# Nanobody substitutions against a DUF2604 protein

The target was a DUF2604 domain-containing protein from Alphaproteobacteria.

Target sequence: MSDKSNHKKGDDHGDGGDKKVDLTLVVSSTEVTVKAKLEDTLLEVAEIALKKSENLGRPVADWVLRKEDGEELDLSRTVASYGFNDGDLLSLALKAGVAG

Starting nanobody: QVQLQESGGGLVQAGGSLRLSCAASGSIDNIFIEGWYRQAPGKQRELVAAIGFRGSTFYANSVKGRFTISRDNAANTVYLQMNSLKPEDTAVYYCNVKELLEDDSLYSYWGQGTQVTVSS

Co-folded model of the target and the binder:
Amino acid sequence: MSDKSNHKKGDDHGDGGDKKVDLTLVVSSTEVTVKAKLEDTLLEVAEIALKKSENLGRPVADWVLRKEDGEELDLSRTVASYGFNDGDLLSLALKAGVAG
Amino acid sequence: QVQLQESGGGLVQAGGSLRLSCAASGSIDNIFIEGWYRQAPGKQRELVAAIGFRGSTFYANSVKGRFTISRDNAANTVYLQMNSLKPEDTAVYYCNVKELLEDDSLYSYWGQGTQVTVSS
Repeated sequence: MSDKSNHKKGDDHGDGGDKKVDLTLVVSSTEVTVKAKLEDTLLEVAEIALKKSENLGRPVADWVLRKEDGEELDLSRTVASYGFNDGDLLSLALKAGVAG
Repeated sequence: QVQLQESGGGLVQAGGSLRLSCAASGSIDNIFIEGWYRQAPGKQRELVAAIGFRGSTFYANSVKGRFTISRDNAANTVYLQMNSLKPEDTAVYYCNVKELLEDDSLYSYWGQGTQVTVSS
């Protein structure tokens, strides 16, 4: 590994930490794409999507992330744990009773 | 070269408390998310608590109401106050800071970890 842009602690030898999946998130009515590292959690995915869609007025905890089938996703779990495929569509919407 | 160092782990009885600290040895520009992860033997690393973009806090459901994350900017230190500890909280706890890069990707800094053991 001679790539200086991949600077990590210790003797990192380029394991699965660099693998990504492309996710499409509909944030309310705005569609954004997130290149999500498999090692990251869905918190990172949600925060990037909120930033990219300019939904900056409410904290991430006020939002619910769901798969197309309606399954609510746990932001504390890793992207890898859900087994996404490139181009999978997710929705990110404000919780009921959080008016905006 | 920024390094993160955790401290405050140890052995504690169920119902007890510990306070973890994560000190950074330098400055990180454009901090996007910072927080605590944990990993028990044979399990995947999981998020425990985080301070997200613009300073809001997030907690995993398993620790909500028992753990509190906070930051002391002057000390360049992030804390995890862990109350009402349970044996299932036993794990190595890792500090993590994510920097937002110009291409909107995240770069992670990780600490070496501190062991927390909760006995009953």

Every structure, and every gain, loss or tie in binding, was computed rather than measured.

## 1. D104A

Once D104A was in the sequence, predicted affinity fell below that of the starting design, which remained the reference. The binder's Asp104, in CDR3, had only grazed target Ile48 and Lys51, and alanine made no lasting contact. The pose shifted, bringing binder Phe53 against target Leu50. A negative charge near the target's lysines may have helped even without close packing.

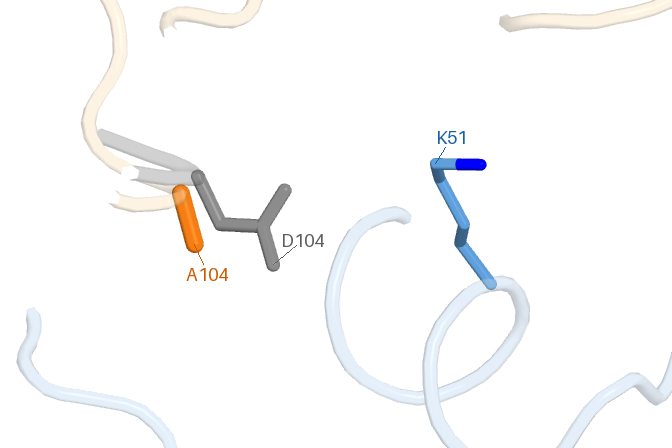
D104A beside target Lys51, with the old side chain in gray, the new one in orange and the target residue in blue. Throughout, dashed lines are the polar contacts of just the one model drawn; only those that persist from model to model count as bonds in the text.

## 2. A50T+S56L

For the binder carrying A50T+S56L, modelled association was on par with the reference, and neither substitution was kept. In CDR2, Thr50 rested against target Leu43, which alanine had scarcely reached, while Leu56 met target Pro59 as serine had. Binder Ile33, Leu47 and Phe58 picked up target Leu43, Thr41 and Ala61, respectively, but the added packing brought no net benefit.

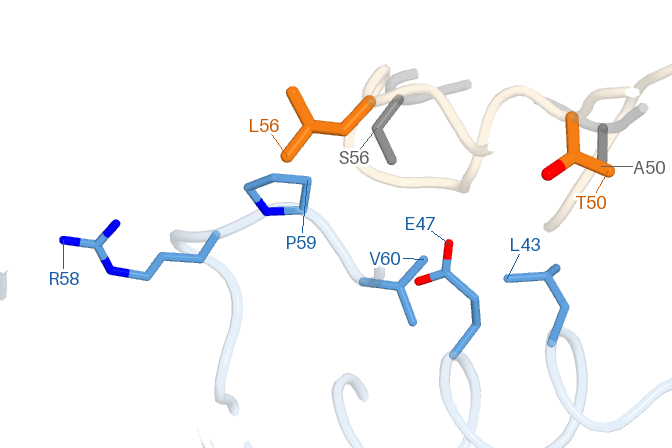
A50T and S56L with target Leu43, Glu47, Arg58, Pro59 and Val60.

## 3. F32L+Y107F

F32L+Y107F yielded a binder predicted to grip the target far less firmly, and the reference stood. In CDR1, Phe32 had lain across Glu47, Ile48 and Lys51 of a target helix, whereas the smaller leucine missed Lys51. In CDR3, Tyr107 had touched target His7 and Lys8 and hydrogen-bonded to the latter's backbone. Phenylalanine held none of these contacts, and the pose moved. Either substitution could have been responsible.

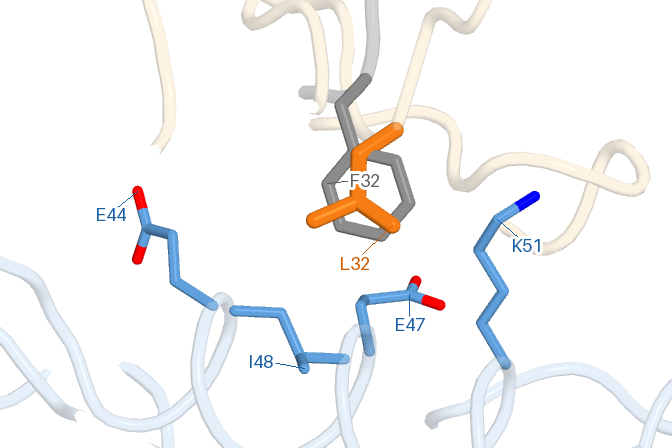
F32L with target Glu44, Glu47, Ile48 and Lys51.

## 4. I33W

In silico, the I33W variant's affinity declined sharply, and it was dropped. The binder's Ile33, in CDR1, had sat against target Glu44 and Glu47. With tryptophan, no reliable pose emerged, so the contacts offered no explanation. The indole may simply have been too large for the space beside the helix.

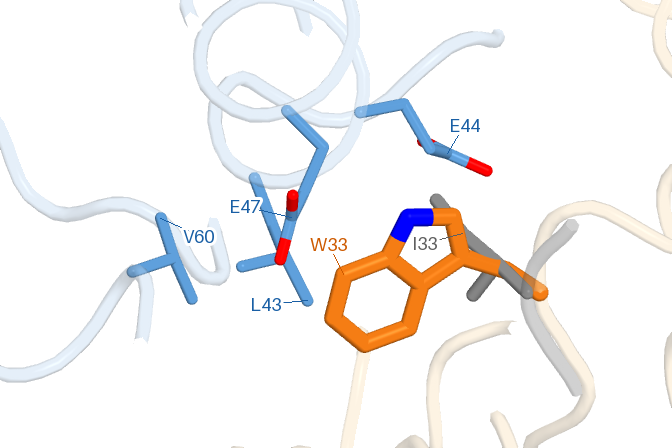
I33W with target Leu43, Glu44, Glu47 and Val60.

## 5. F58M

With F58M in place, predicted affinity was lower, so phenylalanine stayed. This CDR2 ring had covered target Leu43 and the target loop residues Leu75 and Ser76. Methionine kept the leucines but lost Ser76, and in the altered pose binder Tyr107 reached target Lys4. A flexible chain probably fitted this largely nonpolar patch less well than a flat ring.

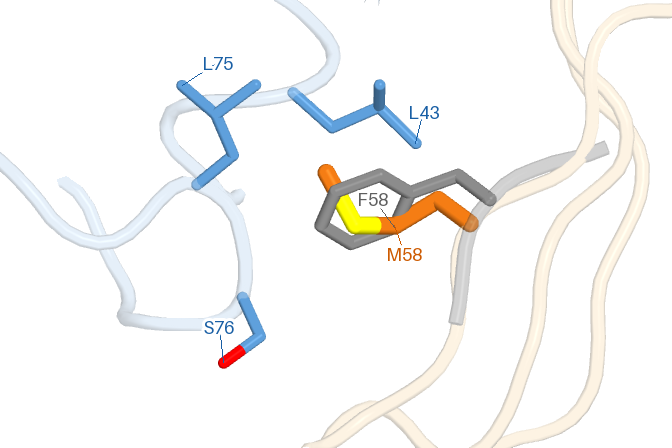
F58M with target Leu43, Leu75 and Ser76.

## 6. F32S

For the F32S variant, computed association was disfavored relative to the reference, which was retained. Serine gave up the ring's packing against target Glu47, Ile48 and Lys51. The binder resettled, with its Phe53 on target Ile48 and its Ser56 hydrogen-bonded to target Glu47, but this apparently could not replace the surface that phenylalanine had buried.

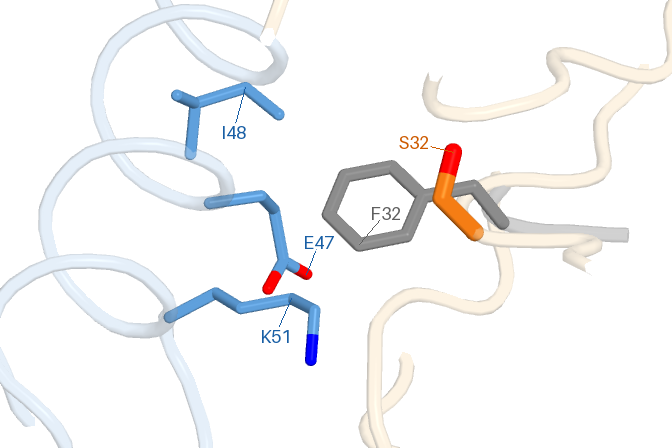
F32S with target Glu47, Ile48 and Lys51.

## 7. S108G

S108G gave a binder expected to hold the target more firmly, and it became the reference. Neither serine nor glycine at this CDR3 position touched the target consistently, and the new packing appeared elsewhere, between framework Leu47 and target Thr41. Glycine may have let the loop adopt a more favorable backbone shape, though the contacts did not establish a cause.

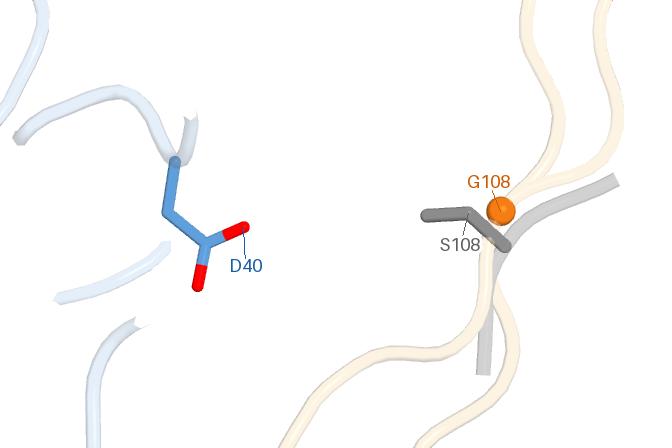
S108G with target Asp40.

## 8. F58Y

The F58Y variant's computed affinity was about level with the reference, and it was not adopted. Tyrosine still covered target Leu43 and Leu75, though not Ser76. Binder Phe53 gained target Glu47, while binder Leu47 let go of target Thr41. Since methionine had also lost target Ser76 and fared worse, the aromatic ring seemed to matter more than that contact.

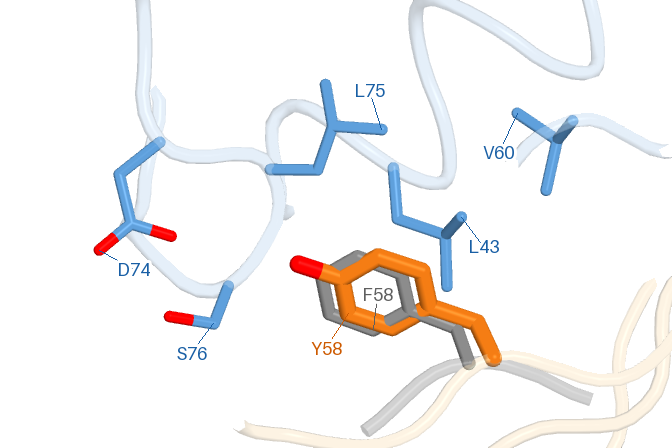
F58Y with target Leu43, Val60, Asp74, Leu75 and Ser76.

## 9. F32H

Once F32H was introduced, predicted affinity was far lower, and the reference stood. The complex could not be modelled with confidence, leaving histidine's contacts unknown. Phenylalanine had packed against target Glu47, Ile48 and Lys51, whose aliphatic portions can form a greasy surface despite the charged tips. A smaller, more polar ring presumably suited that surface poorly.

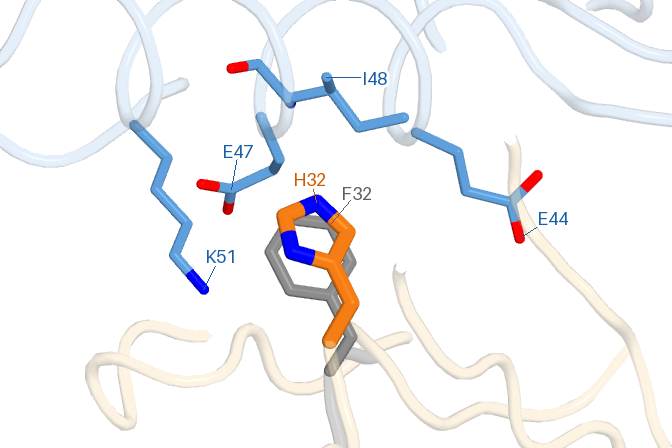
F32H with target Glu44, Glu47, Ile48 and Lys51.

## 10. F53Y

For the binder carrying F53Y, modelled association was favored, making it the new reference. In CDR2, Phe53 had touched target Lys51 and Leu56, and tyrosine kept only Lys51. Binder Ile33 traded target Glu47 for Leu43, and binder Leu100 left target Ile48. A hydroxyl may be more comfortable beside a lysine and solvent, but no new hydrogen bond appeared to explain the gain.

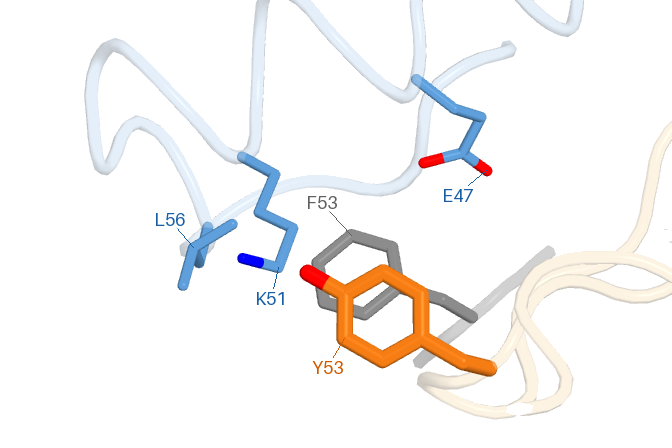
F53Y with target Glu47, Lys51 and Leu56.

## 11. F58Y

F58Y, now on the Tyr53 background, yielded a binder predicted to grip about as firmly as the reference, and it was again left out. Tyrosine matched phenylalanine's packing against target Leu43, Leu75 and Ser76. The patch appeared to accept either ring, with little to gain from the hydroxyl.

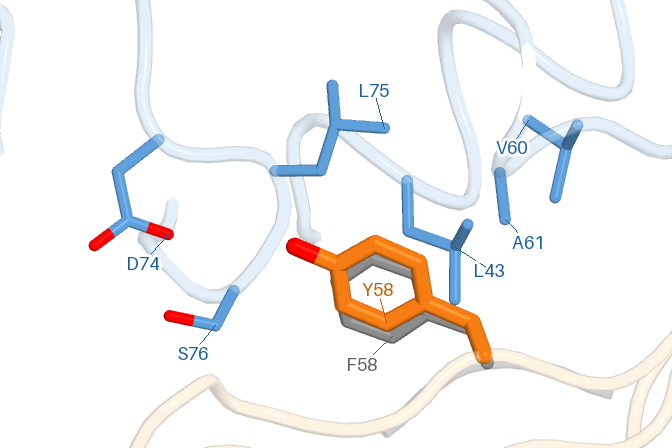
F58Y with target Leu43, Val60, Ala61, Asp74, Leu75 and Ser76.

## 12. L106N

In silico, the L106N variant's affinity dropped steeply, so leucine stayed. The binder's Leu106, in CDR3, had hydrogen-bonded through its backbone to target Lys37 and laid its side chain on target Glu44 and Ile48. Asparagine preserved the bond but lost the packing. Binder Phe32 also lost target Lys51, while binder Ile33 regained target Glu47. The leucine side chain looked like a hydrophobic anchor.

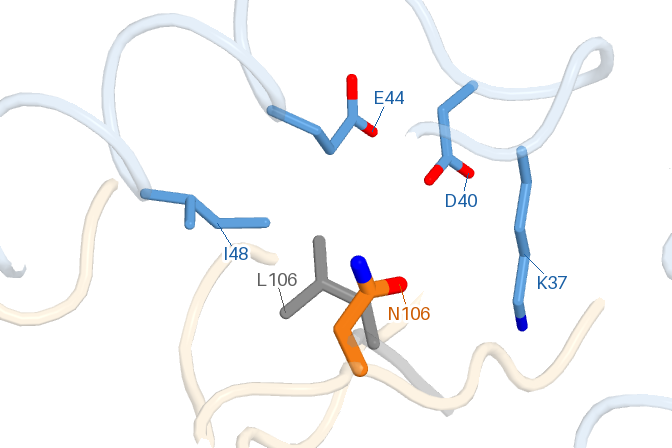
L106N with target Lys37, Asp40, Glu44 and Ile48.

## 13. Y107L

With Y107L in the sequence, predicted affinity was essentially unchanged, and the reference was kept. The binder's Tyr107 had leaned on target Lys8, whereas leucine only brushed target Lys37. Contact with the target's N-terminal stretch thus seemed dispensable. That pointed toward F32L as the costly half of the third variant, although the background and the replacement differed.

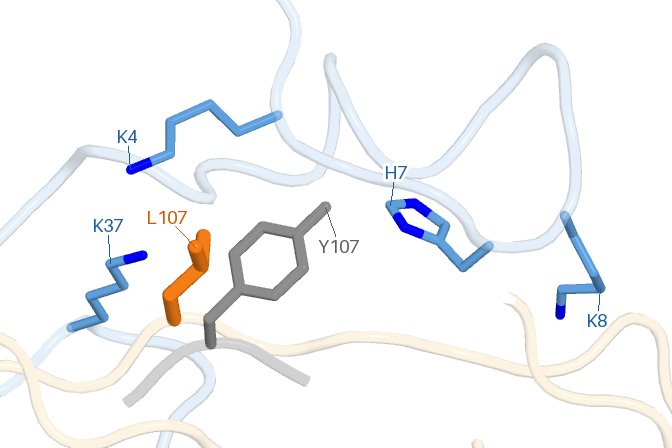
Y107L with target Lys4, His7, Lys8 and Lys37.

## 14. R54I

For the R54I variant, computed association was comparable to the reference, and arginine was retained. In CDR2, Arg54 had formed a salt bridge with target Glu47 and hydrogen bonds to the backbone of target Leu56 and Arg58. Isoleucine kept only the packing against Leu56. Binder Tyr53 and Asp104 gained target Leu56 and Lys52, respectively, and binder Ile33 moved from target Leu43 to Glu47. Either these adjustments compensated, or arginine's polar bonds had been worth little in competition with water.

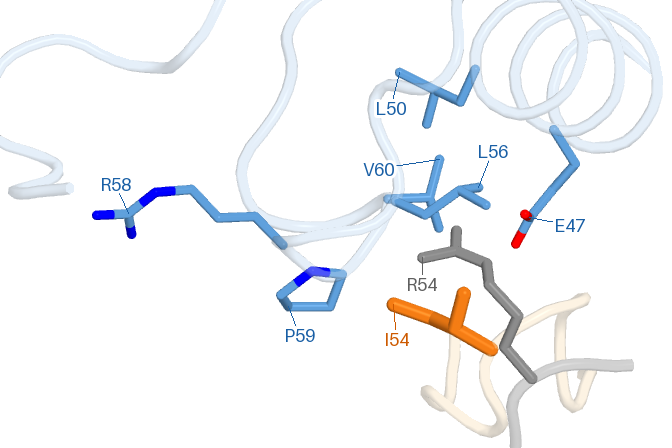
R54I with target Glu47, Leu50, Leu56, Arg58, Pro59 and Val60.

## 15. I33H

I33H produced a binder expected to hold the target less firmly, and it was discarded. Histidine kept isoleucine's contacts with target Leu43 and Glu44 and added Glu47, so lost contacts could not account for the result. Partly burying a polar ring may have cost more than it returned. Together with I33W, this suggested a preference for a compact aliphatic side chain.

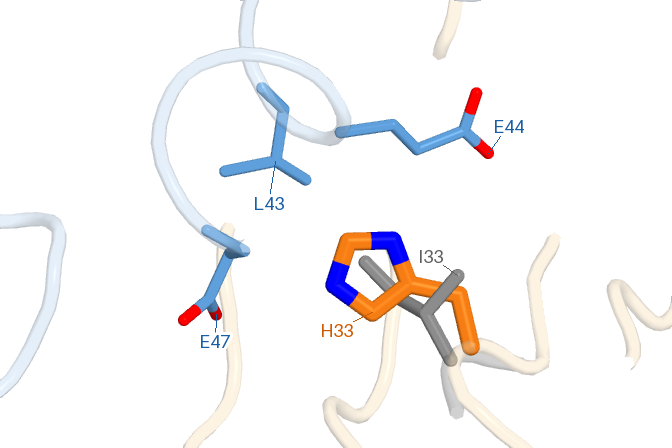
I33H with target Leu43, Glu44 and Glu47.

## 16. G52R+L106R

The G52R+L106R variant's computed affinity fell far below the reference, and neither substitution survived. Gly52, in CDR2, had barely reached target Glu47, while binder Leu106 had packed against target Glu44 and Ile48. Although these acidic neighbors might seem to invite arginine, no trustworthy pose was found. Crowding at position 52, loss of the leucine, or both could have been the cause.

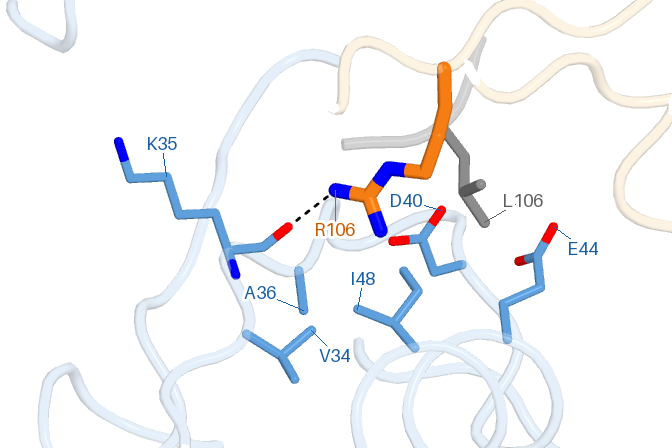
L106R with target Val34, Lys35, Ala36, Asp40, Glu44 and Ile48.

## 17. G52N+Y109T

Once G52N+Y109T was in place, predicted affinity was higher, and both substitutions entered the reference. The binder's Asn52 packed against and hydrogen-bonded to target Glu47, which glycine had only grazed. In CDR3, Thr109 lost tyrosine's faint contact with target Lys8. Binder Asp104 gained target Lys52, while binder Arg54 gave up its salt bridge and its hydrogen bonds to the target backbone. An amide donating to the glutamate is a plausible explanation, but neither substitution was tested alone.

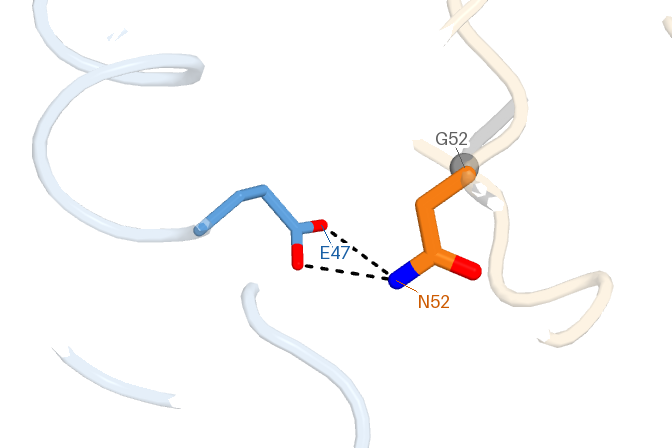
G52N with target Glu47.

## 18. F32K+S56M

For the binder carrying F32K+S56M, modelled association was strongly disfavored, and the reference stood. Binder Lys32 lost the ring's hold on target Glu47, Ile48 and Lys51. Binder Met56 packed against target Arg58 and Pro59, whereas serine had skimmed Pro59 and Val60. Binder Ile31 replaced Tyr53 against target Lys51, binder Ile33 exchanged target Leu43 for Glu47, and binder Arg54 bonded again to the backbone of target Leu56. Given F32S and F32H, losing phenylalanine was the likelier cause, though this variant did not isolate it.

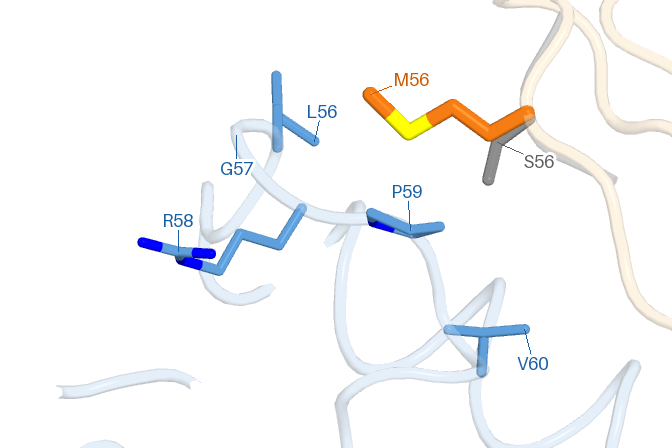
S56M with target Leu56, Gly57, Arg58, Pro59 and Val60.

## 19. L106H

L106H yielded a binder predicted to grip much less firmly, and it was rejected. Histidine kept the backbone bond to target Lys37 and the contact with target Ile48, and added a hydrogen bond to target Asp40, but it lost target Glu44. Binder Ile33 again swapped target Leu43 for Glu47, and binder Leu100 gained target Ile48. As with asparagine, a polar side chain seemed a poor substitute for leucine, even with a bonding partner available.

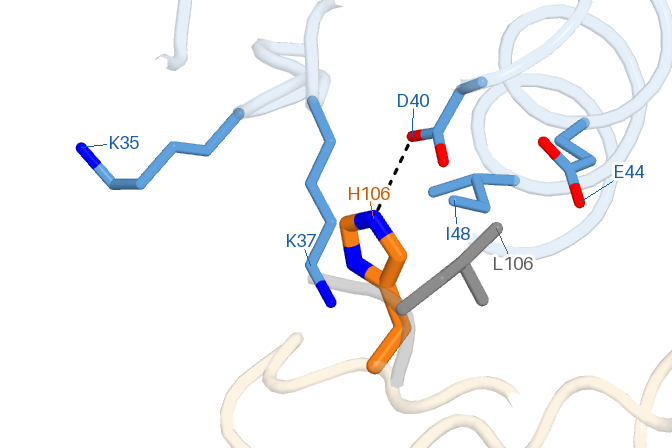
L106H with target Lys35, Lys37, Asp40, Glu44 and Ile48.

## The resulting design

The best design combined G52N+F53Y+S108G+Y109T. It was predicted to bind far better than the starting nanobody, and its interface was modelled with confidence.

Final sequence: QVQLQESGGGLVQAGGSLRLSCAASGSIDNIFIEGWYRQAPGKQRELVAAINYRGSTFYANSVKGRFTISRDNAANTVYLQMNSLKPEDTAVYYCNVKELLEDDSLYGTWGQGTQVTVSS

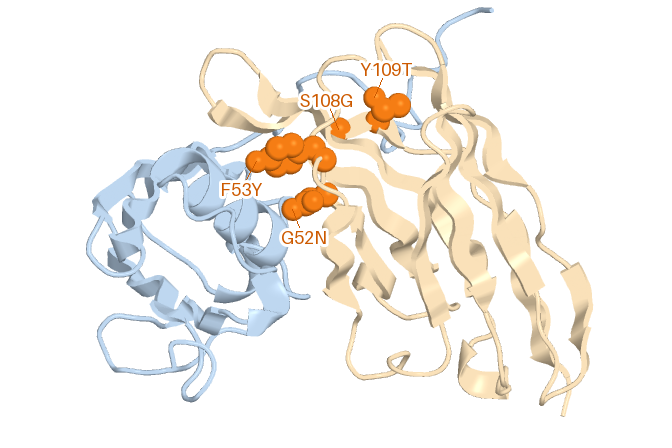
The whole final complex, with the target in pale blue, the binder in pale orange and side chains that differ from the start as orange spheres.

## What this target wants from a binder

The predictions favored nonpolar packing along the target helix that carries Leu43 to Lys52. The binder's most sensitive positions were Phe32, across target Glu47, Ile48 and Lys51, and Leu106, against target Glu44 and Ile48. Binder position 33 did best with a compact isoleucine, and position 58 with phenylalanine or tyrosine over target Leu43 and Leu75.

Around that core, the favored binder had Tyr53 against target Lys51, glycine at 108, and Asn52 bonded to target Glu47, the last tested only alongside Thr109. Binder Tyr37 and Lys98 made polar bonds to target Glu44, and binder Asp103 and Asp104 formed salt bridges with target Lys20 and Lys52, respectively. Among these, only Asp104 was varied, and alanine was disfavored there. Binder positions 54 and 107 tolerated the aliphatic replacements tried.

The predictions argued against smaller or polar residues at binder position 32, bulky or polar rings at 33, methionine at 58, and polar or charged residues at 106. Although the target helix is rich in charge, added contacts and hydrogen bonds did not make up for losing the hydrophobic side chains that lay against it.